# Substitutions in a nanobody designed against RimM

The target was the PRC barrel domain of ribosome maturation factor RimM from *Solibacter usitatus*.

Target sequence: EGEYFESDLIGCEVVDRQSGQSLGKVSAWDDGGGSGLLVVGDLLIPFARAICVEINPAAKRITVELPEGL

Starting nanobody, numbered sequentially along the chain: QVQLVESGGGLVQAGGSLRLSCAASGFTVSDYAMGWYRQAPGKQRELVAAINSGGVIYYGDSVKGRFTISRGNAKNTVYLQMNSLSVEDTAVYYCARWKNPLVFYRGGYGAAYWGQGTQVTVSS

The predicted pose of the binder on its target:
Amino acid sequence: EGEYFESDLIGCEVVDRQSGQSLGKVSAWDDGGGSGLLVVGDLLIPFARAICVEINPAAKRITVELPEGL
Amino acid sequence: QVQLVESGGGLVQAGGSLRLSCAASGFTVSDYAMGWYRQAPGKQRELVAAINSGGVIYYGDSVKGRFTISRGNAKNTVYLQMNSLSVEDTAVYYCARWKNPLVFYRGGYGAAYWGQGTQVTVSS
């Protein structure tokens, strides 16, 4: 969070690293009690380094890695 | 044999408070994403509050500032403290556990396990 503004993240395509599948685009930010949540359709994905393994706002892409999948 | 058992519902006057409990068995609550949904008559089930294994919390806009989700790991229980209740909070409240330990799903279809529900009725 501290390295990125919310506006930089909205519109980014969210891709699951393991499957390569797009989960959709970030439509909004939820403060999540401090750390932040990416809103991607009905999914709420924590904005944390362990989950968001690649963050590239210039390319409009965020890659996520989830230990159990979805 | 995962089980989720809700308790603490009842009738309360507007402005009052209730504390819901979700006793879990068959898994450790701190290892999973867990939350509370509610469903009023004629409405779709909606996510009210959730907490993931890393302690990240979500609240629906209609309950922010009034409701608090927490967990008691010694009792393997998830709590929902509901303050400043209004008639619009009247619903059946369901405890839920997602399959993924970190990610929440706002739609009423995303949880893998559900409790039986506990009725909350707020009178004016």

All structures and effects on binding reported here were computational predictions, and none was measured.

## 1. Mutant V56I

The predicted consequence of V56I, in the nanobody's CDR2, was stronger binding than the starting design. Val56 had only grazed target Ser35, Leu37 and Pro46, whereas isoleucine packed against Pro46, its extra carbon probably helping it reach the nonpolar ring. Binder Ile57 also gained a backbone hydrogen bond with target Gly33, and binder Pro101 met target Pro67. This mutant became the baseline, the best design so far and the one on which further substitutions were made.

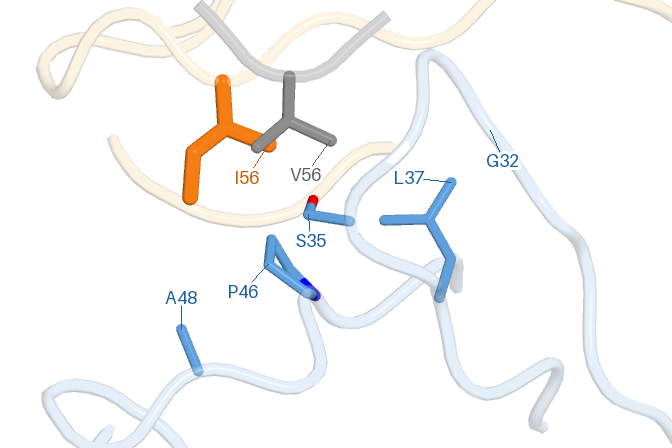
V56I, with the old side chain in gray, the new one in orange, and target Gly32, Ser35, Leu37, Pro46 and Ala48 in blue. Throughout, dashed lines are the polar contacts of just the one model drawn; some don't hold up in repeat predictions, and the text doesn't count them.

## 2. Mutant I57T

With I57T in CDR2, predicted affinity was neither raised nor lowered relative to the baseline. Both residues made the same hydrogen bond with target Gly33. This bond joined main-chain atoms, which may explain why a smaller, more polar side chain was tolerated. The baseline kept Ile57.

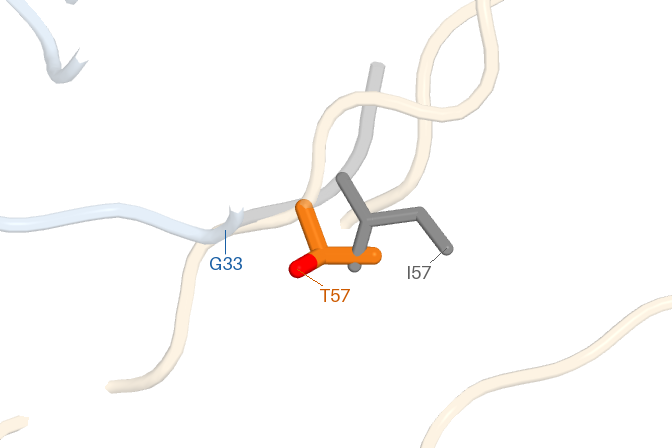
I57T beside target Gly33.

## 3. Mutant F104T

Computationally, the binder carrying F104T in CDR3 bound far less favorably than the baseline. Phe104 had rested against target Leu37 and Leu44, both in strands, and shared a backbone hydrogen bond with Leu44. The mutant could not be placed reliably on the target, so its contacts were unknown. Small, polar threonine was presumably a poor replacement for a ring covering two leucines, and Phe104 was retained.

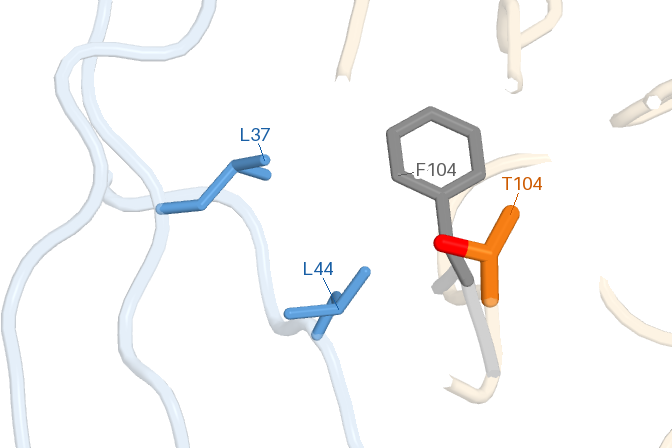
F104T with target Leu37 and Leu44.

## 4. Mutant F104V

According to the prediction, F104V made the binder worse at holding the target. Valine preserved the packing and backbone bond with target Leu44 but no longer reached Leu37. Several other contacts shifted: binder Ile56, for example, met target Gly32 and Leu37, while binder Leu102 left target Pro67. Hydrophobicity alone seemed insufficient at position 104, and the substitution was dropped.

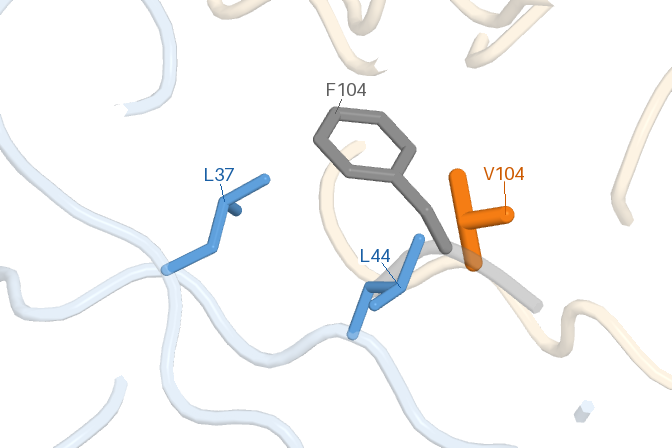
F104V with target Leu37 and Leu44.

## 5. Mutant N52I/K99R

Together, N52I in CDR2 and K99R in CDR3 severely impaired predicted binding. In the baseline, Asn52 had brushed target Pro46 and Lys99 had lain against target Gly69. No dependable arrangement of the mutant complex emerged, and the loss could not be assigned to either substitution. Neither was kept.

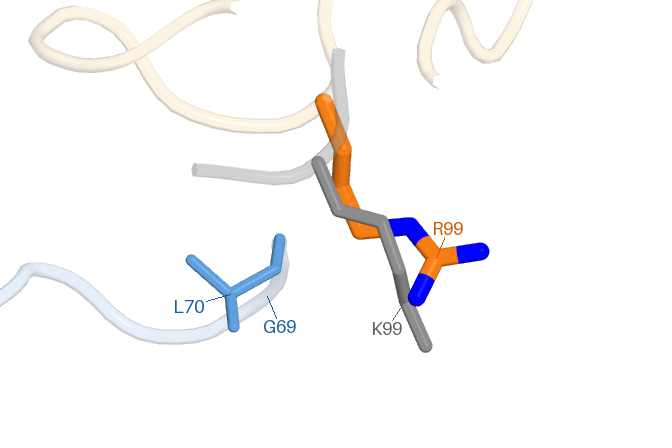
K99R with target Gly69 and Leu70.

## 6. Mutant Y105L

Y105L, in CDR3, counted as a large loss for predicted binding. Like tyrosine, leucine packed against target Leu43, and it also touched Asp42. However, binder Pro101 and Leu102 both lost contact with target Pro67, and binder Ile57 lost its bond to target Gly33. A flat ring at position 105 may have supported the loop in a way that a branched side chain could not. Tyr105 stayed.

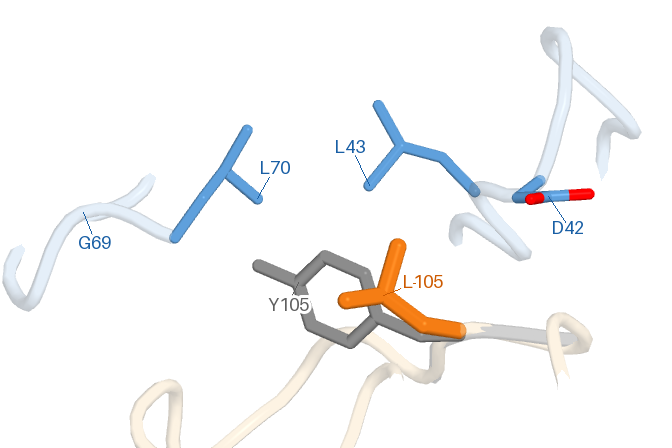
Y105L with target Asp42, Leu43, Gly69 and Leu70.

## 7. Mutant K99N

The computed consequence of K99N was weakened binding. The long lysine side chain had reached target Gly69, whereas the shorter asparagine only skimmed target Leu70. The bond between binder Ile57 and target Gly33 also disappeared. These small changes did not establish the cause of the decline, and the baseline was unchanged.

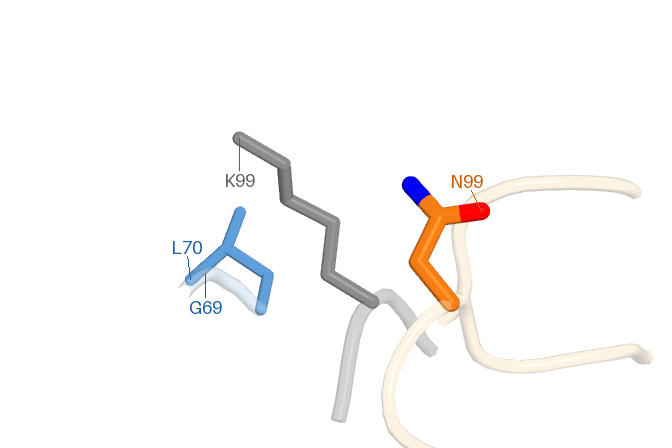
K99N with target Gly69 and Leu70.

## 8. Mutant V103I

Relative to the baseline, V103I in CDR3 left predicted affinity about the same. Both side chains lay against target Ile45 and Leu66, and the backbone of binder Gly107 gained a hydrogen bond to target Asp42. The hydrophobic patch apparently had room for another carbon without rewarding it, and Val103 was retained.

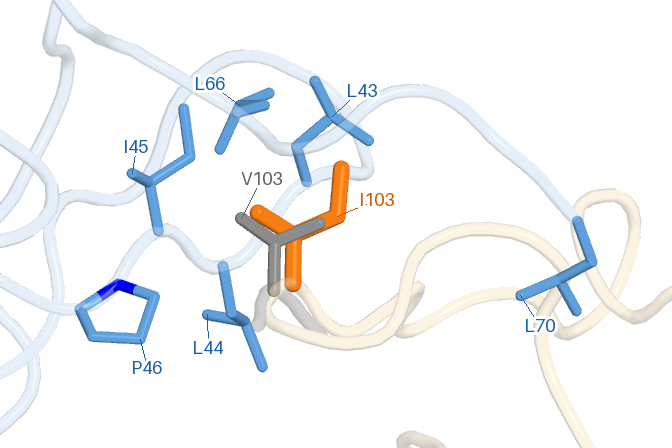
V103I among target Leu43, Leu44, Ile45, Pro46, Leu66 and Leu70.

## 9. Mutant N52T

In the computation, the binder carrying N52T bound much less favorably than the baseline. Both residues made only marginal contact with target Pro46, and binder Leu102 even gained packing against target Leu66, so the contacts did not explain the result. Asparagine may have supported a CDR2 conformation that β-branched residues disturb. The substitution was discarded.

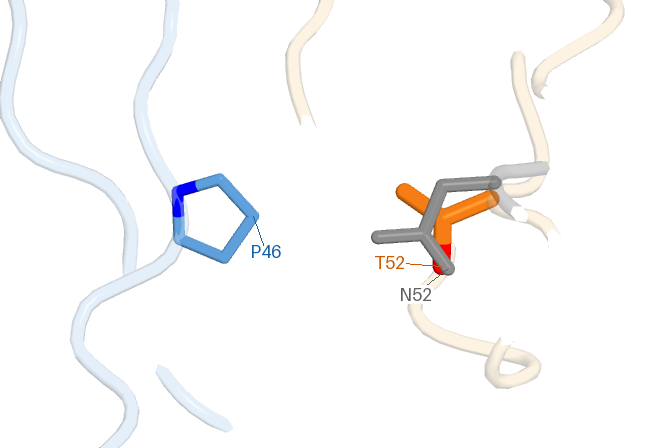
N52T near target Pro46.

## 10. Mutant K99S

By prediction, K99S made the binder no better or worse at holding the target. Serine gave up the packing against target Gly69 and made no persistent contact of its own, while the backbone of binder Gly107 bonded to target Asp42. The lysine contact thus appeared dispensable, making its loss an unlikely sole explanation for K99N. Lys99 remained in the baseline.

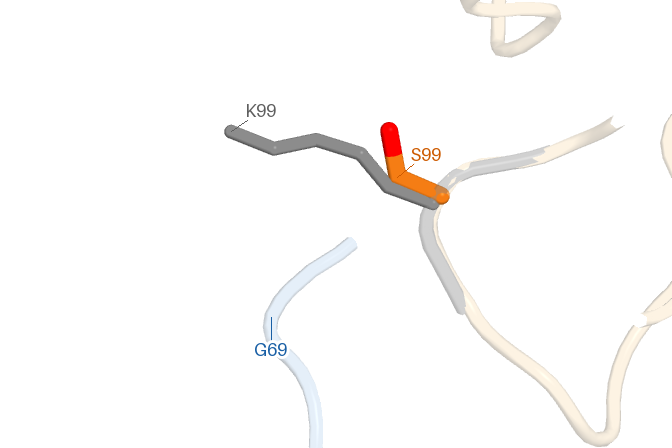
K99S near target Gly69.

## 11. Mutant G107S

G107S, in CDR3, improved modelled binding to the target. Glycine had scarcely met target Asp42, but serine hydrogen-bonded to it through both backbone and side chain. Binder Arg106 gained a further backbone bond to Asp42, and binder Leu102 packed against target Leu66. A small hydroxyl donor suits an aspartate, and it plausibly helped secure this stretch of CDR3 to the target loop. The mutant, carrying V56I and G107S, became the baseline.

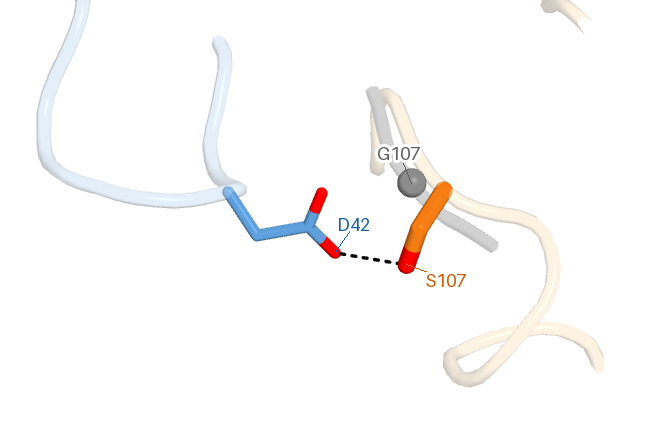
G107S beside target Asp42.

## 12. Mutant Y105R/S107G

The pairing of Y105R with S107G amounted to a loss for predicted binding. Arginine kept the packing against target Leu43 and formed a salt bridge with Asp42, but the hydrogen bonds gained with Ser107 disappeared, amid shifts in nonpolar contacts. Undoing the favorable G107S probably contributed, and the new charge pair did not appear to compensate. The baseline kept Tyr105 and Ser107.

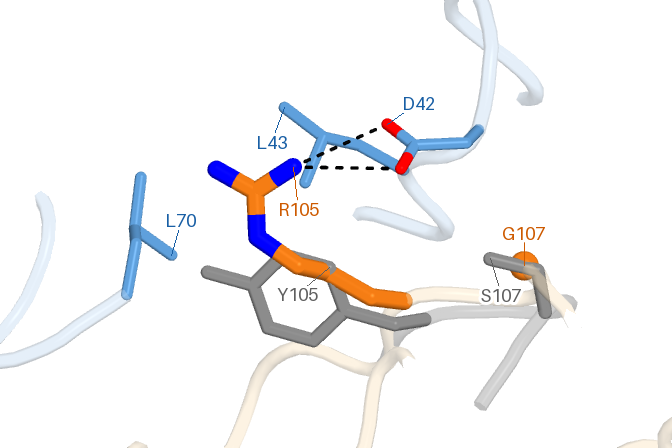
Y105R and S107G with target Asp42, Leu43 and Leu70.

## 13. Mutant Y105L with Ser107 present

On the baseline containing Ser107, the predicted consequence of Y105L was weakened binding. Leucine again retained the contact with target Leu43 and added one with Asp42, while binder Asn100 gained packing against target Gly69. No contact was lost to account for the decline, although a second unfavorable result for leucine suggested a preference for a ring here. It was not adopted.

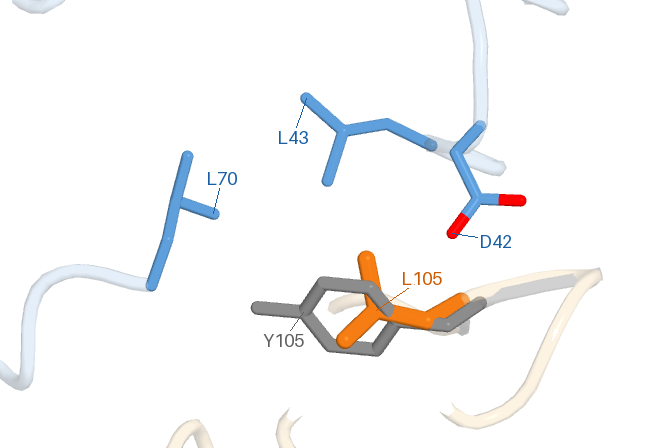
Y105L with target Asp42, Leu43 and Leu70.

## 14. Mutant F104L/S107M

With F104L and S107M combined, predicted affinity fell far below the baseline. The pair removed both the ring covering target Leu37 and Leu44 and the hydroxyl bonded to target Asp42, and the mutant's position on the target was too uncertain to describe. Either substitution could have been responsible, and both were dropped.

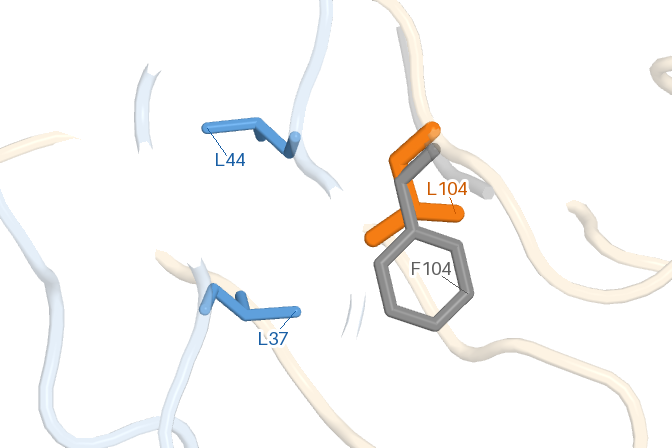
F104L with target Leu37 and Leu44.

## 15. Mutant G54L/Y105H

Computationally, the binder carrying G54L in CDR2 and Y105H in CDR3 bound favorably compared with the baseline. Gly54 had made no lasting contact, whereas leucine reached target Ile51, a suitably nonpolar partner. Histidine kept an aromatic ring against target Leu43. Binder Lys64 gained contact with target Gly32, and binder Asn100 bonded to the backbone of target Glu68 and touched Leu70, although binder Arg106 lost its additional bond to target Asp42.

Neither substitution was examined alone, so the gain belonged to the pair. Both entered the baseline.

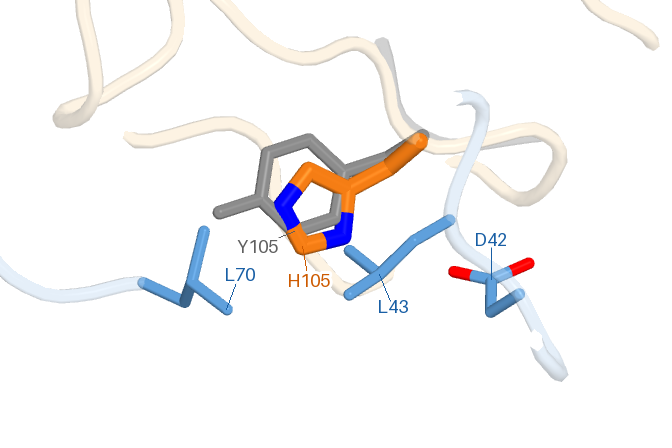
Y105H with target Asp42, Leu43 and Leu70.

## 16. Mutant I57T with Leu54 present

According to the prediction, I57T left the new baseline no better or worse at holding the target. This time threonine lost the backbone bond with target Gly33 and only grazed Gly32, which suggested that the bond contributed little. Ile57 was retained.

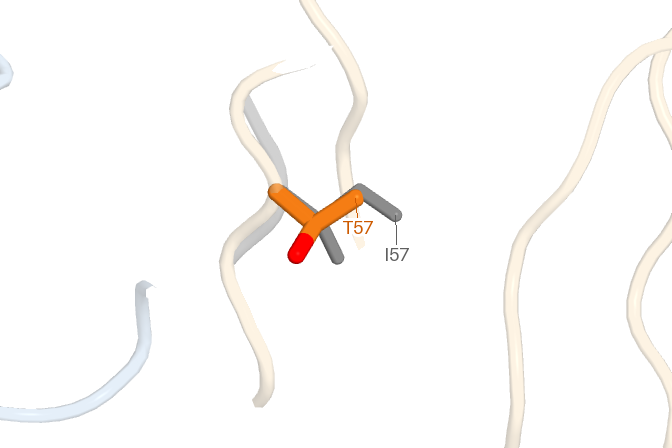
I57T, with no target residue close enough to be drawn.

## 17. Mutant N100S

N100S, in CDR3, did not appreciably move predicted binding. Asparagine had bonded to the backbone of target Glu68 and rested against Leu70, while the shorter serine held no consistent contact. These interactions at the end of the target chain seemed to add little, perhaps because water could satisfy the same polar groups. The baseline kept Asn100.

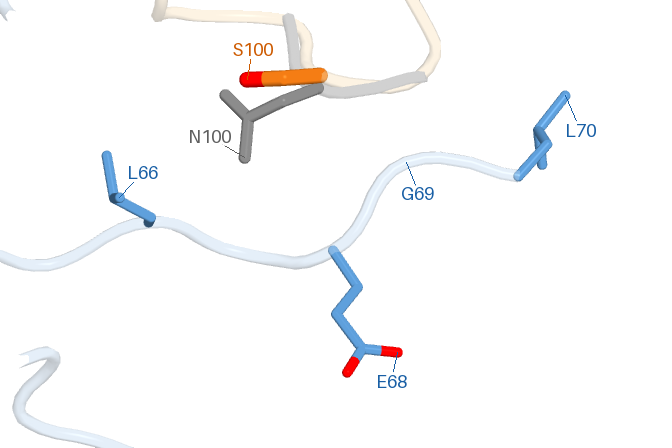
N100S with target Leu66, Glu68, Gly69 and Leu70.

## 18. Mutant F104M

F104M represented a large loss for computed binding. Methionine preserved the packing against target Leu37 and Leu44 and the backbone bond with Leu44, so its own contacts did not explain the decline. Elsewhere, binder Leu54 left target Ile51 and binder Lys64 left target Gly32, although binder Ile56 and Val103 gained packing. A flexible chain probably could not reproduce the fit of a broad, rigid ring, even when touching the same residues. Phe104 was retained.

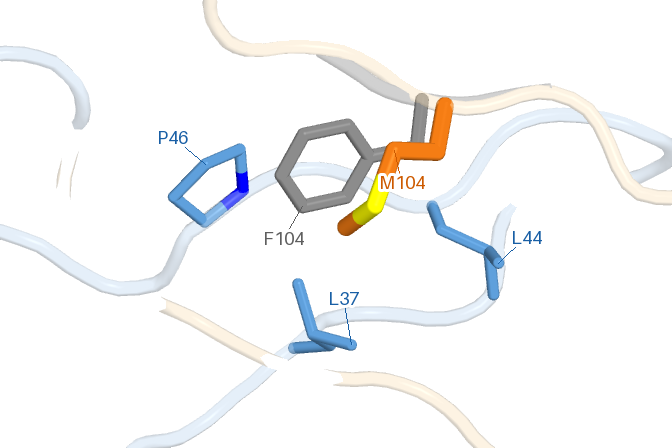
F104M with target Leu37, Leu44 and Pro46.

## The final design and the preferences of the target

The best design was mutant 15, which carried G54L, V56I, Y105H and G107S. It was predicted to bind far better than the starting nanobody, with moderate confidence in the modelled interface.

Final sequence: QVQLVESGGGLVQAGGSLRLSCAASGFTVSDYAMGWYRQAPGKQRELVAAINSLGIIYYGDSVKGRFTISRGNAKNTVYLQMNSLSVEDTAVYYCARWKNPLVFHRSGYGAAYWGQGTQVTVSS

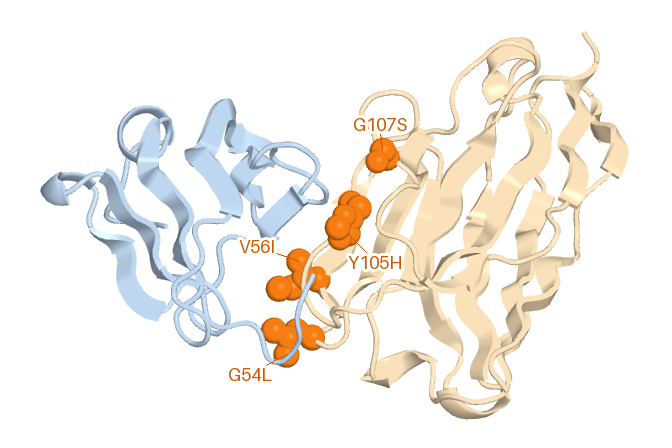
The final complex, with the target in pale blue, the binder in pale orange, and side chains that differ from the start as orange spheres.

The predictions favored a CDR3 that combined nonpolar packing with backbone hydrogen bonds, the latter running from binder Phe104 and Arg106 to target Gly41, Asp42 and Leu44. Phenylalanine was preferred at binder position 104, over target Leu37 and Leu44. Binder Leu102 and Val103 covered the hydrophobic surface around target Ile45, Ile51 and Leu66, with isoleucine also tolerated at 103. The favored designs placed an aromatic ring, tyrosine or histidine, at 105 against target Leu43, and a small hydrogen-bond donor, serine, at 107 beside target Asp42.

In CDR2, the predictions favored isoleucine at 56 against target Pro46 and, in combination with His105, leucine at 54 against target Ile51. Binder Tyr58 covered target Leu37 and Leu44, and framework Lys64 formed a salt bridge with target Asp30, but neither was varied.

The substitutions to avoid, by these predictions, were nonaromatic residues at binder position 104, leucine at 105, asparagine at 99 and threonine in place of Asn52. Threonine at 57 and serine at 99 or 100 were tolerated without benefit.